The binder covered a long, mostly helical surface of Tim13, a mitochondrial import inner membrane translocase subunit from Aspergillus fumigatus. This surface mixed aromatic and aliphatic side chains with polar and charged ones. All structures and binding effects described here were computed, and none was checked by experiment.

Target sequence: MAIWGSSSSNTASSGEADIKTHLMNQVRQEAAVTNARNLIGKVNEHCFEACIPNPGTSLSSAEHTCLSQCMEKYISFWNAVSRGYIARLANERKAYGGGALDASFVQSGESSL

Starting 92-residue minibinder: DEEIKFFKDFVKGIDFDRTFSFLENILDFLEKHFSSEESLEIIKELKERLKEHKSKFESLDPDEEEDIEAFLEVHFSNMIMLAEIEELIKNN

At the start, binder helix 1 lay against target L39, Y74, F77 and W78, and helix 2 ran beside target L23 to T34. Helix 4 reached from target Y85 and L89 across to M24 and R28.

Trial 1 made F34L+L82Y+E86Y. Binder F34, in a loop, had no lasting target contact. In helix 4, L82 rested on target V27, E30 and A31, while E86 touched target M24 and formed a salt bridge with R28. The variant ranked slightly better and became the running best. Both tyrosines kept the earlier packing partners and also reached target F105. The added aromatic surface may have just outweighed the lost salt bridge.

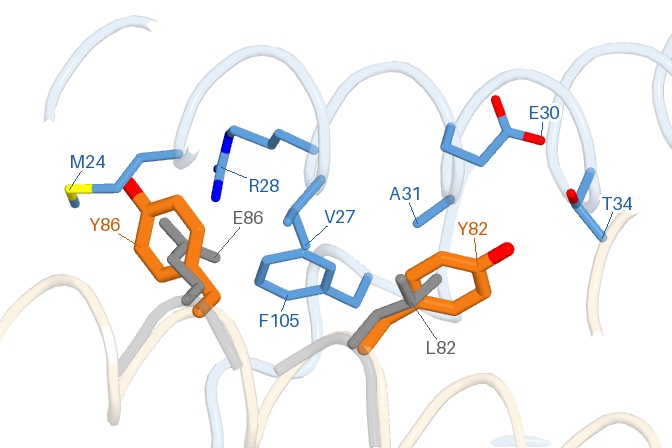
L82Y+E86Y with target M24, V27, R28, E30, A31 and F105, showing old side chains in gray, new ones in orange and target residues in blue. Dashes in these pictures mark polar contacts in a single prediction; a bond that most other predictions lack is treated as absent in the text.

Trial 2 introduced E3M+F7L+I42K. In helix 1, E3 had touched target F77, and F7 target F77 and W78; I42, in helix 3, had met target Y96. Predicted affinity increased, and all three substitutions were carried forward. Binder M3 spread across target K73, Y74 and F77, L7 kept the partners of F7, and binder K42 had no persistent partner. A flexible nonpolar methionine probably suited this aromatic patch better than glutamate, although its effect was not isolated.

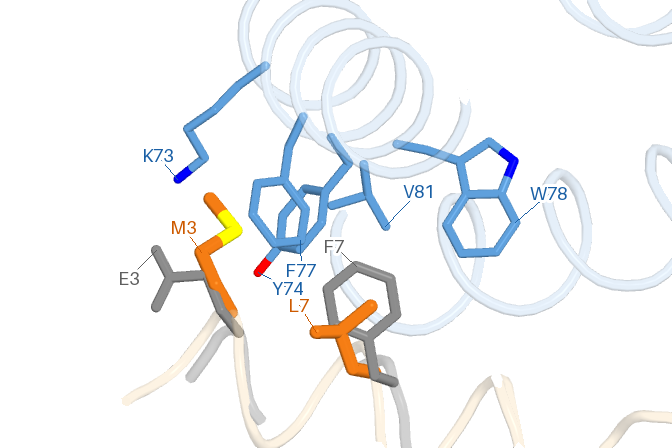
E3M+F7L beside target K73, Y74, F77, W78 and V81.

Trial 3 tested L7R+L72W+H75Y. All three original residues touched target W78; L7 also met target F77, L72 met target Y85, and H75 hydrogen-bonded to target N35. The design came out slightly behind the running best in the prediction and was dropped. Binder W72 added target V81 and Y75 preserved the histidine's contacts, but R7 lost target W78. Placing a charge in this nonpolar patch may have cost more than the larger rings returned.

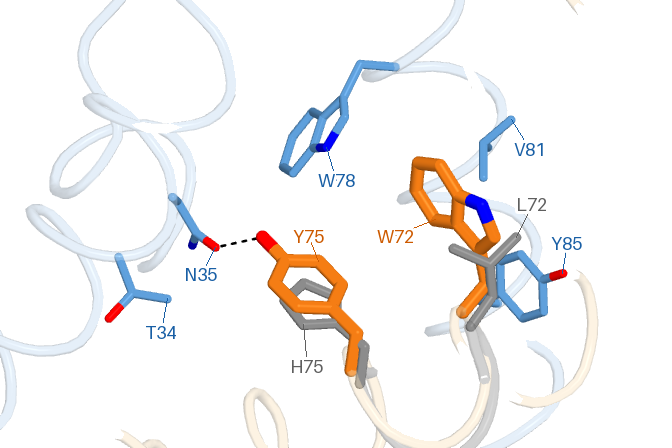
L72W+H75Y near target N35, W78, V81 and Y85.

Trial 4 combined H33N+M79Q+Y82F. Binder H33 had grazed target I3, M79 had contacted target A31 and V106, and Y82 had covered target V27, E30 and A31. The ranking was essentially unchanged, so the running best stood. Binder N33 made a backbone hydrogen bond with target I3, Q79 shifted to target N35, and F82 kept the tyrosine's partners while touching target F105. The changes appeared to exchange contacts of similar value.

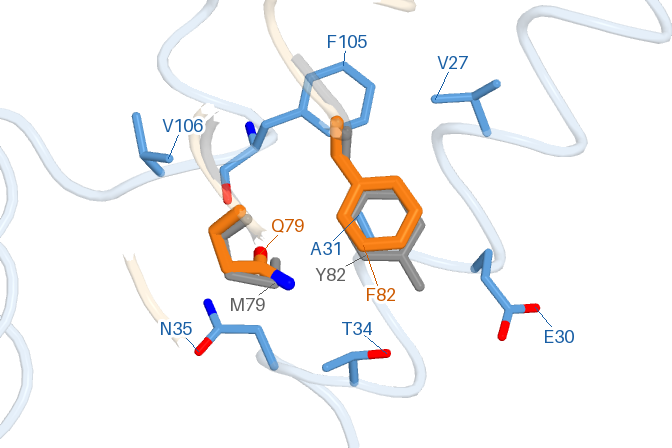
M79Q+Y82F among target V27, E30, A31, N35, F105 and V106.

Trial 5 made E2W+L72Y+I89N. Binder E2 had formed a salt bridge with target K73, L72 had leaned on target W78 and Y85, and I89 on target L23 and M24. Predicted affinity stayed about level, and nothing was retained. Binder W2 lay against target K73, Y74 and F77, Y72 kept the leucine's partners, and N89 hydrogen-bonded to target K20. Because binder M3 lost target K73 and Y74, the tryptophan may simply have taken over surface already covered.

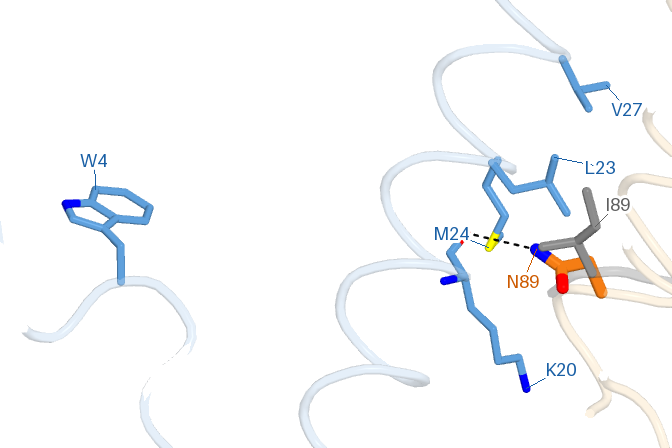
I89N with target W4, K20, L23, M24 and V27.

Trial 6 tested E37P+M79Q+Y82F. Binder E37, in helix 3, had no regular partner, M79 touched target A31 and V106, and Y82 touched target V27, E30 and A31. The modelled interaction became slightly weaker, and the variant was set aside. Binder Q79 kept only target V106, while F82 matched the tyrosine's contacts. Farther away, helix 1 lost its contacts with target K73 and a hydrogen bond to target H46. The local changes offered no clear explanation for the difference from trial 4.

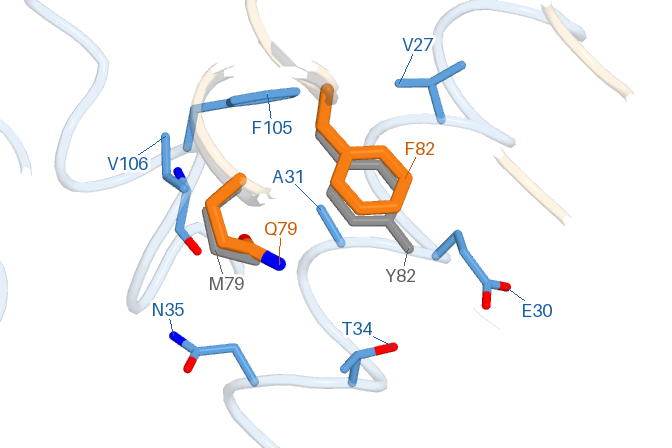
M79Q+Y82F beside target V27, E30, A31 and V106.

Trial 7 introduced F6I+L7V+H75L. Binder F6 had been surrounded by target L39, K42, V43, H46, Y74 and F77. Binder L7 had touched target F77 and W78, and H75 target N35 and W78. The design ranked far worse and was discarded. It could not be placed reliably on the target, leaving its contacts unknown. Smaller, branched side chains probably underfilled the helix 1 site, and leucine could not replace the histidine's hydrogen bond.

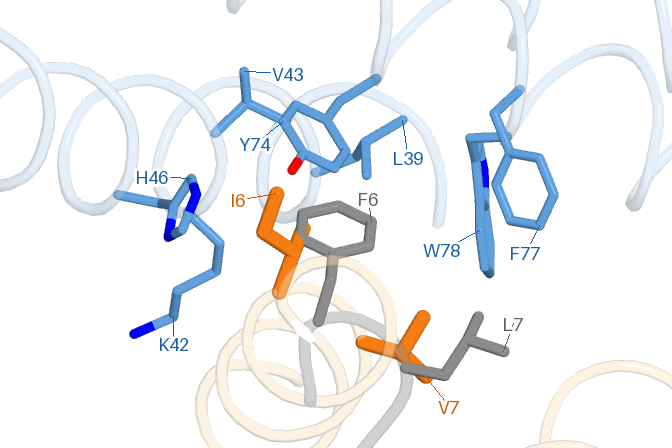
F6I+L7V with target L39, K42, V43, H46, Y74, F77 and W78.

Trial 8 combined L7F+M79R+Y82F. Binder L7 had met target F77 and W78, M79 target A31 and V106, and Y82 target V27, E30 and A31. The variant was predicted to bind more weakly and was not kept. Both phenylalanines retained their predecessors' partners, and R79 hydrogen-bonded to target S82, S108 and the backbone of F105 and V106. Those bonds may not have repaid the cost of removing water from a charged group, though the return to F7 could also have contributed.

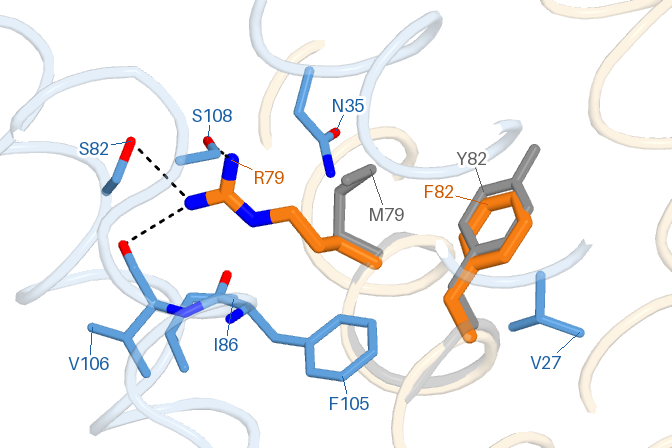
M79R+Y82F among target V27, N35, S82, I86, F105, V106 and S108.

Trial 9 made the single substitution I14Y, in the loop after helix 1, where isoleucine had only brushed target N38. Predicted affinity increased greatly, giving a new running best. Binder Y14 lay against target T34 and N38 and hydrogen-bonded to T34, and binder R18 gained contact with that threonine too. Here the gain belonged to one substitution. Tyrosine probably spanned a gap that isoleucine left open, offering a ring for packing and a hydroxyl suited to the polar surface.

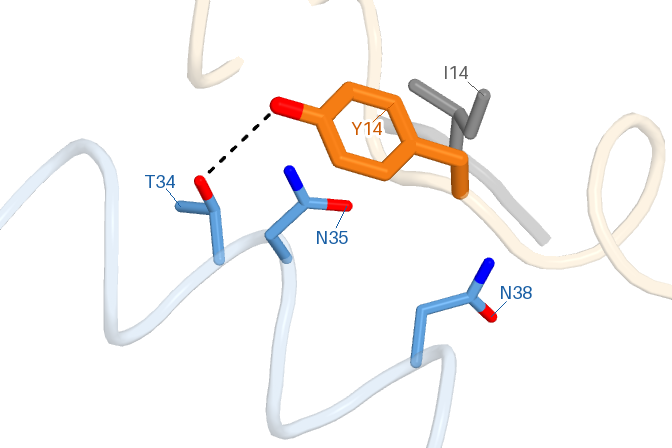
I14Y next to target T34, N35 and N38.

Trial 10 paired E37P+S77K. Binder E37 made no sustained contact, and S77 scarcely reached target L89. The pair came out slightly ahead in the prediction and was carried forward. Binder K77 now rested on target L89, plausibly through the nonpolar stretch of its long side chain. Binder P37 remained without a partner, so any contribution from it was presumably indirect.

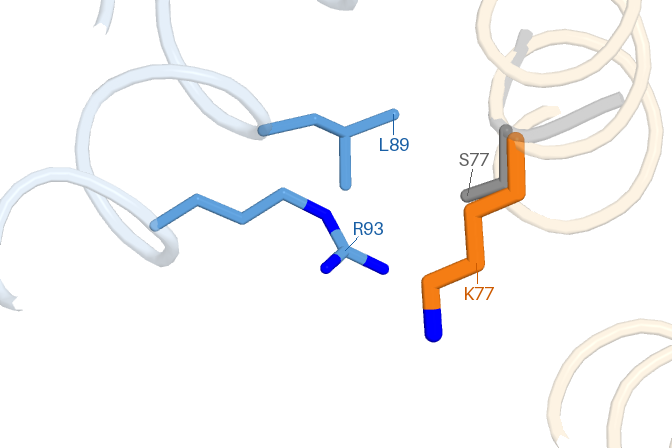
S77K near target L89 and R93.

Trial 11 tested F6V+D9H+E73V. Binder F6 occupied its site between target L39, V43, Y74 and F77, D9 hydrogen-bonded to target H46, and E73 touched target L89 near the like-charged E92. The modelled interaction became far weaker, and the running best stayed. No dependable binding arrangement emerged. As in trial 7, removal of the F6 ring was a likely cause, and any relief of repulsion at binder position 73 did not compensate.

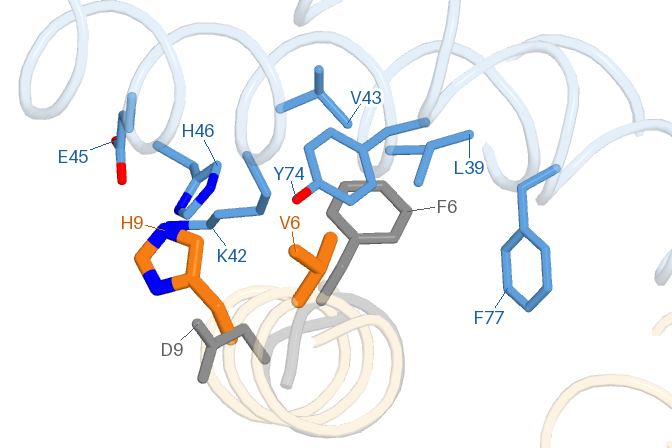
F6V+D9H with target L39, K42, V43, H46, Y74 and F77.

Trial 12 made F6L+I80F+Y82W. Binder F6 sat in the same site, I80 touched target L89, and Y82 covered target V27, E30, A31 and F105. Predicted affinity decreased sharply, and the design was rejected. The binder's position was again too uncertain to assign contacts. The bulkier helix 4 residues might have crowded the interface, but isoleucine, valine and leucine at binder position 6 had now all accompanied this result, suggesting a need for the broad aromatic ring.

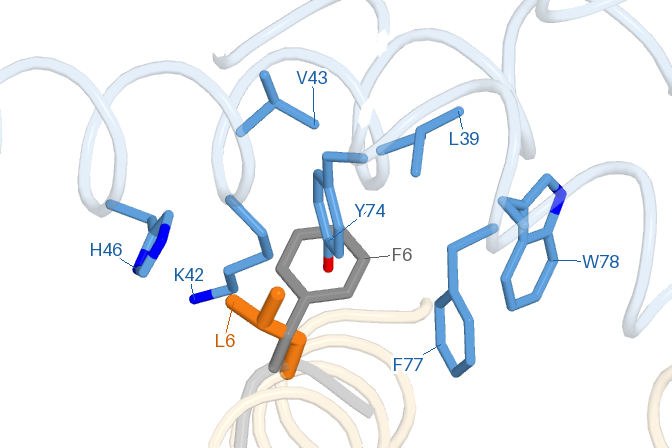
F6L among target L39, K42, V43, H46, Y74, F77 and W78.

Trial 13 introduced D9N+K77Y+Y86D. Binder D9 had hydrogen-bonded to target H46, K77 had touched target L89, and Y86 target M24 and R28. The variant fell far behind in the prediction and was dropped. Binder Y77 gained a hydrogen bond to target E92, and D86 a salt bridge with target R28. However, N9 lost the bond to target H46, and binder K5 and F6 also lost contact with that histidine. Loosening there, together with removal of the Y86 ring, may have outweighed the new polar contacts.

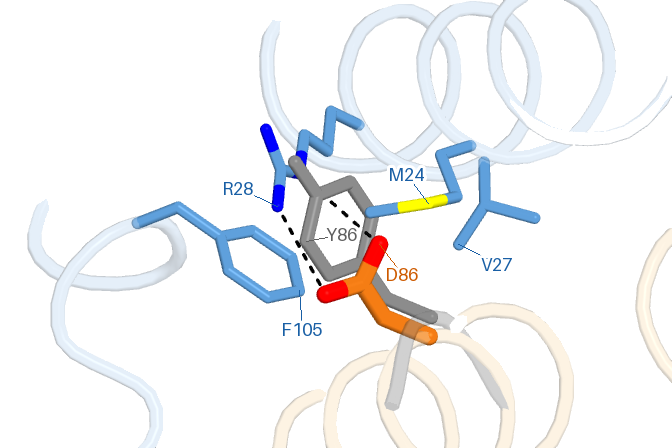
Y86D beside target M24, V27, R28 and F105.

Trial 14 combined R18F+L34Y+K90V. Binder R18 had formed a salt bridge with target E30 and touched T34, close to the positive R37. Binder L34 had contacted target I3 and W4, and K90 target K20 and M24. The design ranked worse and was not retained. Binder V90 preserved the lysine's contacts, but F18 merely lay against target E30, Y34 had no stable partner, and binder Y14 lost its hydrogen bond to target T34. The missing polar interactions plausibly explained part of the decline.

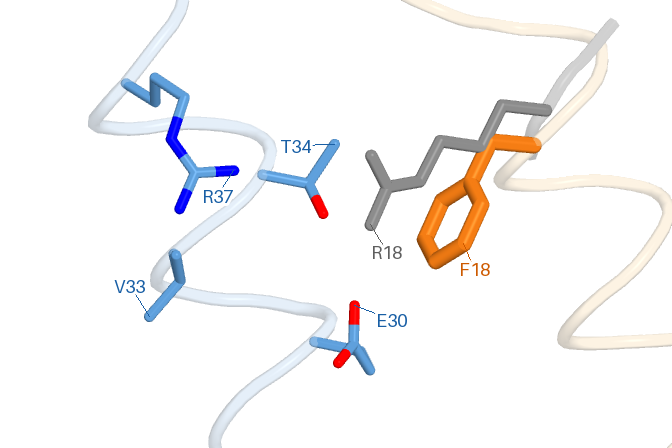
R18F with target E30, V33, T34 and R37.

Trial 15 tested H33N+L34V+H75L. Binder L34 and, marginally, H33 had touched target I3 and W4, while H75 had hydrogen-bonded to target N35 and leaned on W78. The variant was predicted to bind far more weakly and was discarded. None of the new residues held a lasting target contact, and helix 1 lost contacts with target H46. Since tyrosine had preserved the contacts of binder position 75 in trial 3, that site seemed to favor a ring able to hydrogen-bond, although H75L was never tested alone.

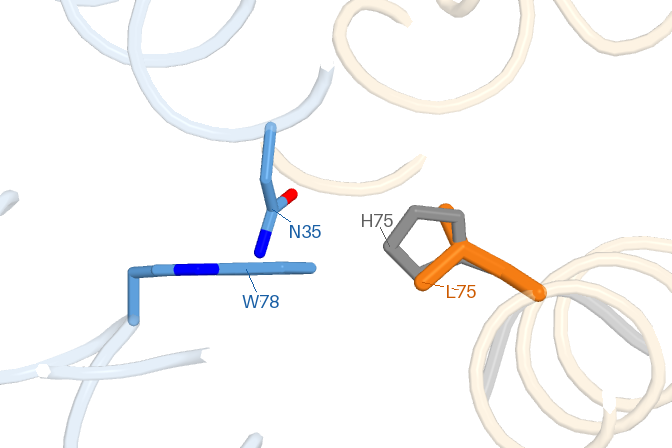
H75L next to target N35 and W78.

Trial 16 made E2P+H33K+M79Q. Binder E2 had a salt bridge with target K73, whereas H33 only skimmed target I3 and W4, and M79 by then only skimmed target N35 and F105. The modelled interaction became slightly stronger, and the substitutions were kept. Binder Q79 hydrogen-bonded to target N35, P2 grazed target H46 and Y74, and K33 had no regular partner. The amide pairing may have helped, but M79Q had also appeared in level and slightly worse variants, so its value remained uncertain.

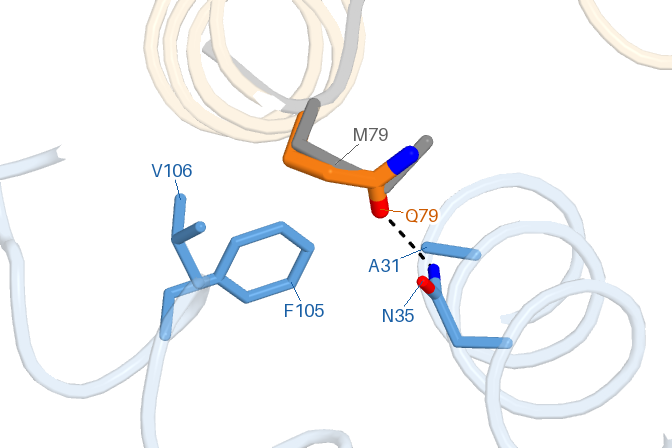
M79Q among target A31, N35, F105 and V106.

The design from trial 16 was the best overall, ranking far better than the start, with a confidently predicted interface. It carried E2P+E3M+F7L+I14Y+H33K+F34L+E37P+I42K+S77K+M79Q+L82Y+E86Y.

Final sequence: DPMIKFLKDFVKGYDFDRTFSFLENILDFLEKKLSSPESLEKIKELKERLKEHKSKFESLDPDEEEDIEAFLEVHFKNQIMYAEIYELIKNN

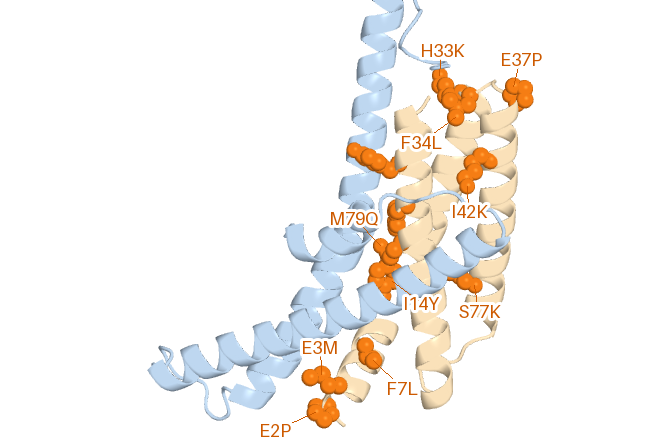
The whole final complex, with the target in pale blue, the binder in pale orange and side chains that differ from the start as orange spheres.

Overall, the predictions favored nonpolar packing by binder helix 1: phenylalanine at position 6, with M3, L7 and the unvaried F10 covering the area around target L39, Y74, F77 and W78. Along helix 4, they favored tyrosines at binder positions 82 and 86, facing target M24 to A31, while binder L72, F76, K77 and I80 covered the area around target Y85 and L89.

On the polar parts of the surface, the predictions favored matched partners. The clearest was binder Y14 at target T34 and N38, the only substitution tested alone. Combined substitutions also supported a hydrogen-bonding ring at binder position 75 for target N35 and W78, aspartate at position 9 for target H46, and arginine at position 18 for target E30. With the same caution, the predictions disfavored aliphatic replacements for binder F6, leucine at 75, arginine at 7 or 79, and aspartate at 86, as well as new polar bonds gained at the expense of established packing.